Client: The target is a KOW domain-containing protein: MIHLVYCDNTGKKGERVLDKIVNGKKTMVVRGAAGRKIPHSRVFKNERLYFMEKGSSRIAATALVKQVENYVKLTEEEITSTLESNQSKLALSEKQKKRWHKKCLCLVEFEQVEEITPLAFDHQGNMDDWLILEKIEDVVVGTSIPYNYDKSKFPK

The starting minibinder is: MKMSKKAKKLFKEAEKKLDEFEKEMDRLLNDPNFNEDILDAMFEVSDKHYREVMGLIASPEFDREQRKYLRRRLQEADRKQSEGNRKFEELQQ

The predicted pose of the binder on its target:
Amino acid sequence: MIHLVYCDNTGKKGERVLDKIVNGKKTMVVRGAAGRKIPHSRVFKNERLYFMEKGSSRIAATALVKQVENYVKLTEEEITSTLESNQSKLALSEKQKKRWHKKCLCLVEFEQVEEITPLAFDHQGNMDDWLILEKIEDVVVGTSIPYNYDKSKFPK
Amino acid sequence: MKMSKKAKKLFKEAEKKLDEFEKEMDRLLNDPNFNEDILDAMFEVSDKHYREVMGLIASPEFDREQRKYLRRRLQEADRKQSEGNRKFEELQQ
Repeated sequence: MIHLVYCDNTGKKGERVLDKIVNGKKTMVVRGAAGRKIPHSRVFKNERLYFMEKGSSRIAATALVKQVENYVKLTEEEITSTLESNQSKLALSEKQKKRWHKKCLCLVEFEQVEEITPLAFDHQGNMDDWLILEKIEDVVVGTSIPYNYDKSKFPK
Repeated sequence: MKMSKKAKKLFKEAEKKLDEFEKEMDRLLNDPNFNEDILDAMFEVSDKHYREVMGLIASPEFDREQRKYLRRRLQEADRKQSEGNRKFEELQQ
């Protein structure tokens, strides 16, 4: 499986999440919630990541998953400790630390970041900032498969 | 698109499991006593069904469009966890 990761677009140009990934300052992403949330327990070592800055519709970088850490039902102290111990890789702003201060966390460390010629993202109507795909072509303009697939093509 | 007899059987099985998954998740989301234990139950339901359906989707009998349809339904059912997370967070405000 491969993953499309939406990168937060807030902050100064050159200091946004995708900028930090491309320049090597950020080698880990985190997602979390009160309960388990994509990609928790759904992303694995050696899977491919694609990065897109939120709102850009441009898939502009790739990486390889190096390591995944999944946590559930963390205490307040454990949340703080987990984020602090990984901050050198996470490169979170203070706002981002508050956002990801959650009981269930998925930390995805990556390596081999490469910028690519941008691929035009075909919007998928998802509510989460993460997609799990078989191939990136499934969400690229010109090669994507329709979101509302016609079920009449299948046996009743 | 024509499907083999084997593919038709597997596709119907996958859709049945997806129907069950969606139904169980909606029932948990609509529980009037929604709480953290129900949120945990949603994950257990999702983890079980996700593995079962992914096993069926892996069949070489499916073409790319069939796998994408089934995977999308699976992901939409799994994403109901995000609704549960938001609902629980709202209750804590």

Consultant: The structures and binding effects here, however plausible, are computed rather than measured.

Client: Binder Phe11 rests against target Phe154. What does Phe11Trp do to binding strength?

Consultant: Predicted strength is essentially unaffected. Tryptophan keeps that contact and hydrogen-bonds to the backbone of target Pro155, with no evident benefit. The starting design remains the incumbent, the best so far.

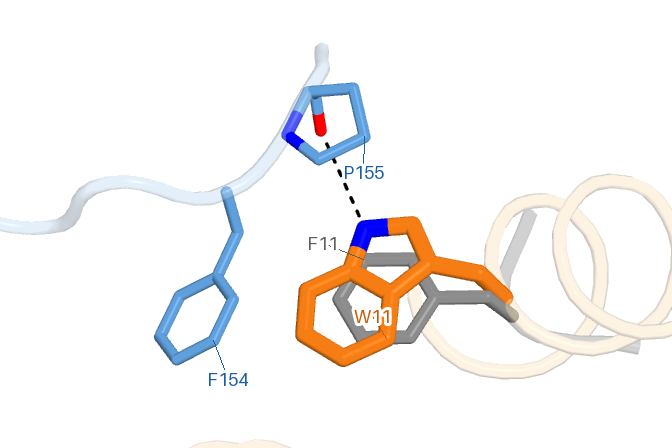
Phe11Trp beside target Phe154 and Pro155, with the old side chain gray, the new one orange and target residues blue. Throughout, dashed lines are the polar contacts of just the one model drawn; the description keeps to bonds found in a majority of the models.

Client: Binder Asp78 forms a salt bridge with target Arg42. Does Asp78Glu loosen the hold?

Consultant: No, the modelled hold is about the same, and aspartate stays. Glutamate makes the same bridge, so either length of acid seems acceptable.

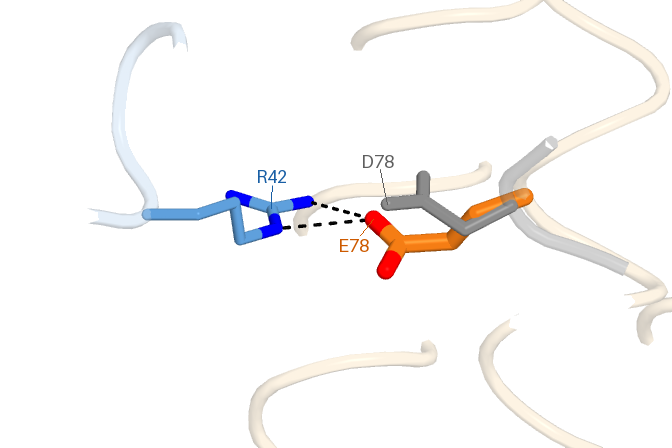
Asp78Glu beside target Arg42.

Client: How does Phe11Met, replacing the ring against target Phe154, compare with the incumbent?

Consultant: It probably matches it, and is not kept. Methionine also lies against Phe154, suggesting that various hydrophobic side chains serve here.

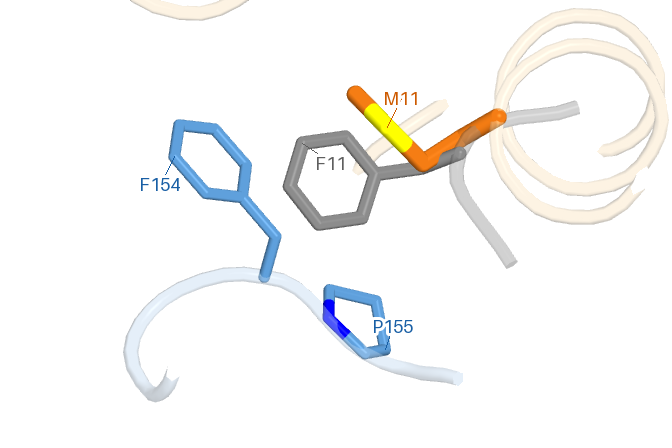
Phe11Met with target Phe154 and Pro155.

Client: Binder Asp40 pairs with target Lys73, Gln66 meets target Phe154, and Ser82 grazes target Lys37 and Asp128. Does Asp40Pro + Gln66Asn + Ser82Val raise, lower or preserve binding?

Consultant: It preserves predicted binding, so the incumbent stands. Valine settles against Lys37, proline gives up the salt bridge, and asparagine finds no steady partner. The binder also shifts, losing other contacts with target Arg42, Phe154 and Pro155. Gains may offset losses, but the substitutions cannot be judged separately.

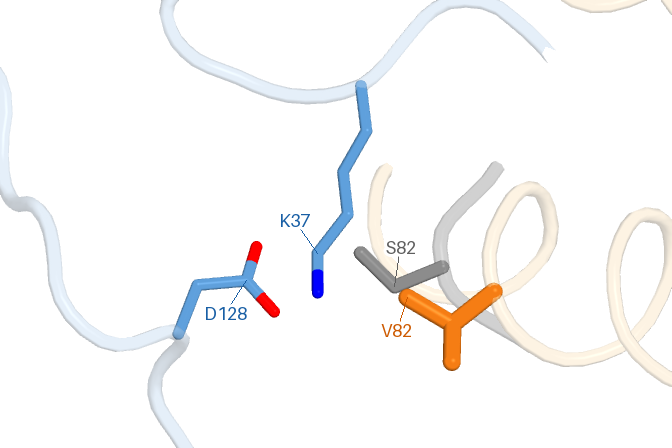
Ser82Val with target Lys37 and Asp128.

Client: What is expected from Asp40Glu, which lengthens the acid paired with target Lys73?

Consultant: Binding is predicted to be comparable, and the incumbent stays. Glutamate only brushes Lys73, which suggests that the original salt bridge contributes little.

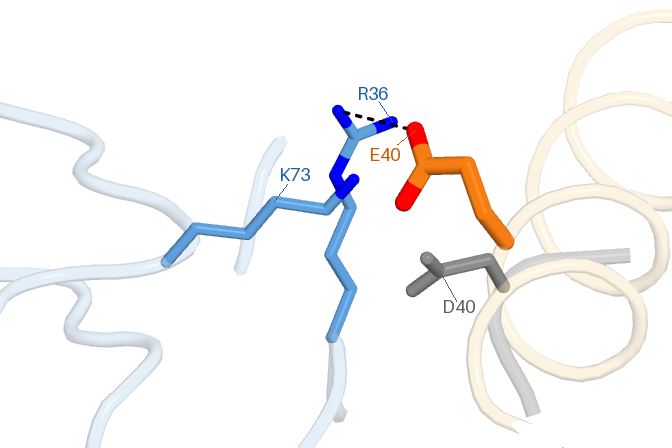
Asp40Glu near target Arg36 and Lys73.

Client: Binder Met3 touches target Pro155, Leu39 touches target Gly35, and Tyr69 lies against target Tyr149, Lys151 and Phe154. What is the impact of Met3Ile + Leu39Met + Tyr69His?

Consultant: Computed binding strength hardly changes, so this candidate is set aside. Isoleucine and methionine keep their predecessors' partners, while the smaller histidine loses Phe154. Elsewhere, the binder gains contacts with target Ile38, Trp130 and Ile132. The combination appears tolerated.

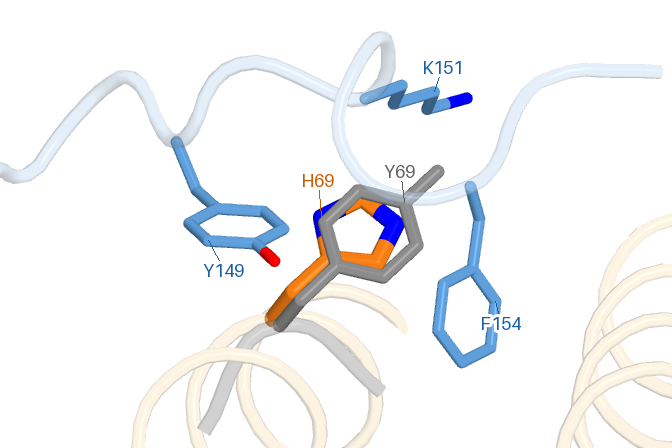
Tyr69His with target Tyr149, Lys151 and Phe154.

Client: Gln81, on the binder's third helix, only skims target Arg36 and Arg42. Does Gln81Trp reduce the hold?

Consultant: Yes, the predicted hold is reduced, and the substitution is dropped. Tryptophan presses against target Arg36, Lys37 and Arg42, but binder Tyr69 loses target Phe154. The large ring may gain its local contacts at the expense of fit elsewhere.

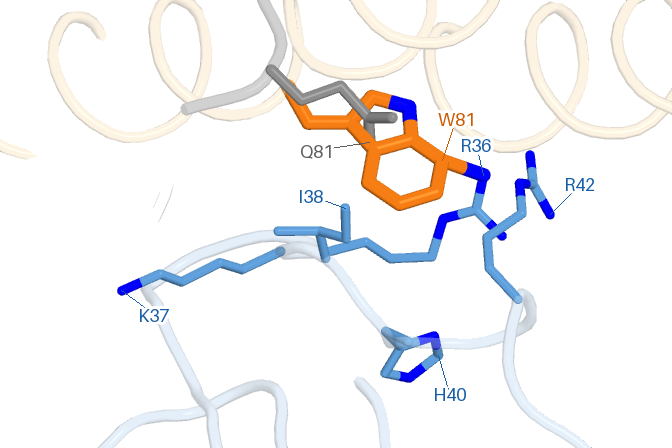
Gln81Trp among target Arg36, Lys37, Ile38, His40 and Arg42.

Client: How does Gln81Leu, replacing that same lightly engaged glutamine, compare with the incumbent?

Consultant: It probably outperforms it, and becomes the new incumbent. Leucine rests against target Lys37, and binder Asp78 and Arg71 gain close contact with target Ile38 and Glu134, respectively, though binder Arg64 leaves target Ile145. A medium-sized hydrophobic residue plausibly suits the hydrocarbon stem of the lysine without tryptophan's bulk.

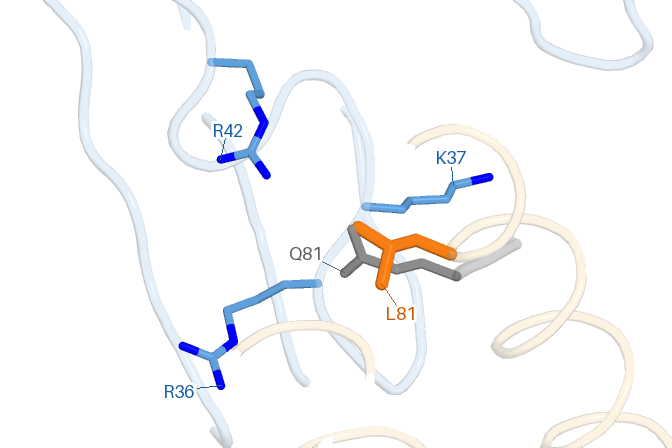
Gln81Leu with target Arg36, Lys37 and Arg42.

Client: Binder Asp78 now touches target Ile38 as well as pairing with Arg42. Does Asp78Val raise, lower or preserve binding?

Consultant: It lowers predicted binding, so aspartate stays. Valine keeps the Ile38 contact but cannot form the salt bridge, and the binder shifts, losing its bridges to target Lys73 and Asp138 too. Since glutamate is tolerated in the earlier candidate, the negative charge seems to be what matters.

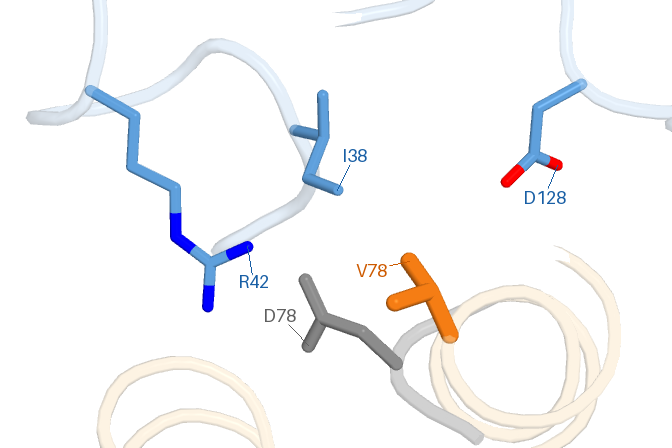
Asp78Val with target Ile38, Arg42 and Asp128.

Client: Binder Lys12 hydrogen-bonds to the backbone of target Lys156, Phe43 lies against target Arg36 and Ser41, and Arg64 pairs with target Asp138. What is expected from Lys12Glu + Phe43Glu + Arg64Leu?

Consultant: Binding is predicted to be greatly impaired, and the candidate is discarded. The new Glu12 and Leu64 scarcely reach the target. Glu43 forms a salt bridge and hydrogen bonds with target Arg36, but binder Glu44 loses its own bridge to that arginine, and binder Asp78 and Leu81 come away from target Ile38 and Lys37. Any of the substitutions could contribute to the drop.

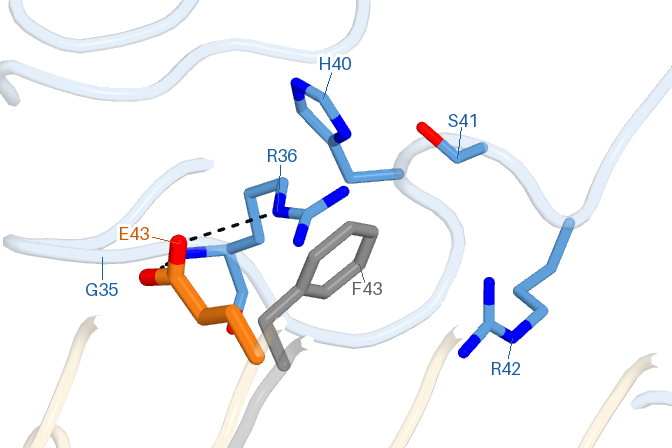
Phe43Glu among target Gly35, Arg36, His40, Ser41 and Arg42.

Client: What is the impact of Phe43Arg alone, replacing the ring against target Arg36 and Ser41?

Consultant: Modelled binding strength decreases, so phenylalanine stays. Arginine still touches Arg36, but brings positive charges together. Binder Glu44, Asp78 and Leu81 lose the same contacts as in the previous candidate. That shared pattern with opposite charges suggests the uncharged ring helps seat this region.

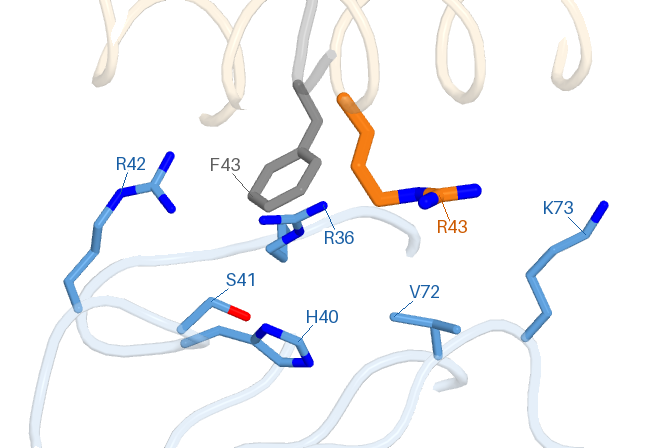
Phe43Arg near target Arg36, His40, Ser41, Arg42 and Lys73.

Client: Met54, on the binder's second helix, touches target Met1. Does Met54Tyr weaken the hold?

Consultant: No, the computed hold is much the same, and the incumbent stands. Tyrosine keeps Met1, reaches target Glu134 and hydrogen-bonds to the backbone of target Ile132 and Leu133. Salt bridges to target Arg42, Glu134 and Asp138 are lost elsewhere, perhaps cancelling the gain.

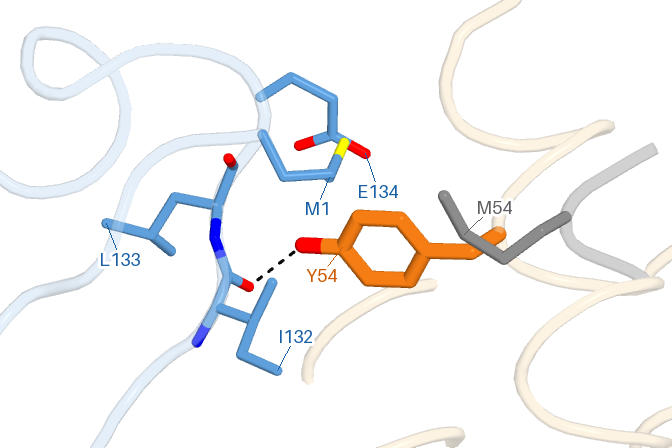
Met54Tyr with target Met1, Ile132, Leu133 and Glu134.

Client: Binder Ser46 hydrogen-bonds to target Arg42. Does Ser46Glu raise, lower or preserve binding?

Consultant: It sharply lowers predicted binding and is not kept. Glutamate does form a salt bridge with Arg42, but contacts with target Met1, Lys73 and Asp138 are lost elsewhere. Binder Asp47 and Asp78 already pair with that arginine, so another, longer acid may crowd the site and repel its neighbours.

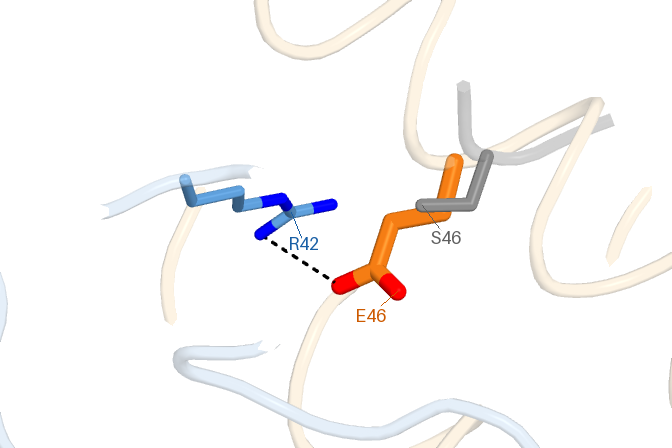
Ser46Glu beside target Arg42.

Client: Binder Gln75 leans on target Ile132 and hydrogen-bonds to its backbone. How does Gln75Phe compare with the incumbent?

Consultant: It probably outperforms it, and is carried forward alongside Gln81Leu. Phenylalanine gives up the hydrogen bond but stays against Ile132, while binder Tyr69 loses its packing with target Lys151. Covering the hydrophobic isoleucine with a ring is likely worth more than the polar bond.

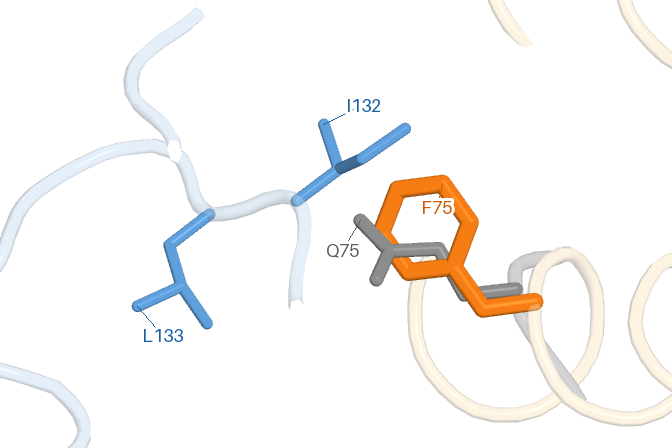
Gln75Phe with target Ile132 and Leu133.

Client: Binder Lys6 and Gln92 have no lasting target contact, while Ser46 has its hydrogen bond to target Arg42. What is expected from Lys6Glu + Ser46Ala + Gln92Glu?

Consultant: Predicted binding improves, making this candidate the incumbent. Neither glutamate engages the target steadily, and alanine only grazes Arg42, so the contacts do not explain the gain. Alanine may stabilize the helix, or added negative charge may suit the target's basic residues, but no substitution can be credited alone.

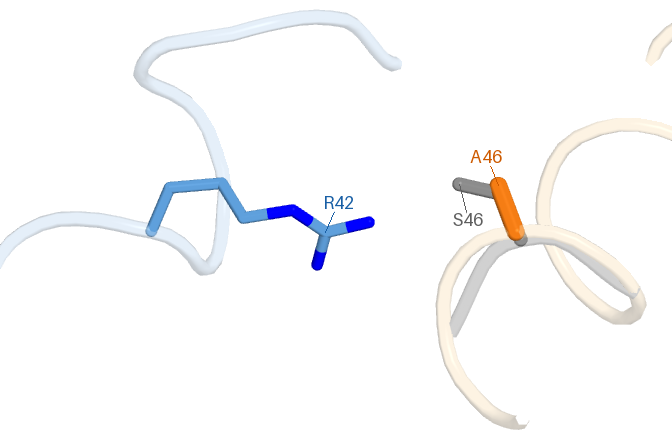
Ser46Ala beside target Arg42.

Client: Which design is best overall?

Consultant: The one carrying Lys6Glu + Ser46Ala + Gln75Phe + Gln81Leu + Gln92Glu. It is predicted to be far better than the start, with a confidently modelled interface: MKMSKEAKKLFKEAEKKLDEFEKEMDRLLNDPNFNEDILDAMFEVADKHYREVMGLIASPEFDREQRKYLRRRLFEADRKLSEGNRKFEELEQ

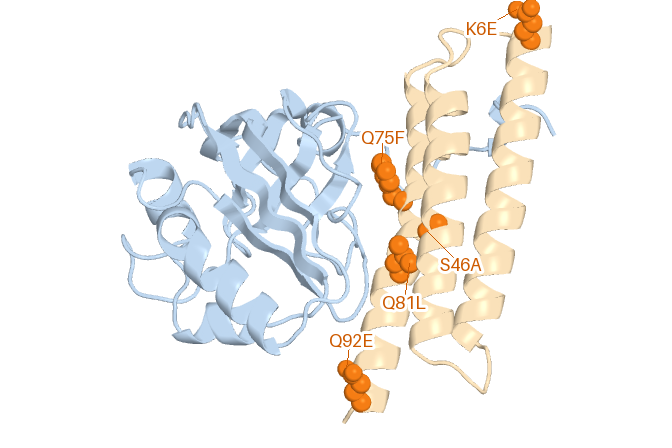
The whole final complex, with the target pale blue, the binder pale orange and side chains that differ from the start as orange spheres.

Client: What does this target want from a binder?

Consultant: The predictions favor an interface carried mainly by the binder's second and third helices, with hydrophobic contacts set among salt bridges. The clearest gains are phenylalanine at binder position 75, which ends up against target Met1 and Ile132, and leucine at 81, against target Lys37. They also favor keeping phenylalanine at 43 against target Arg36 and Ser41, an acid at 78 facing target Arg42, and a small residue at 46 beside that arginine. Binder positions 11, 40 and 54 are more forgiving, at least of the substitutions tried.

They disfavor tryptophan's bulk at 81, losing the charge at 78, glutamate at 46 and a charged residue at 43, although only arginine is tested there alone. Above all, they caution against adding a local contact or salt bridge without checking what the rest of the interface loses.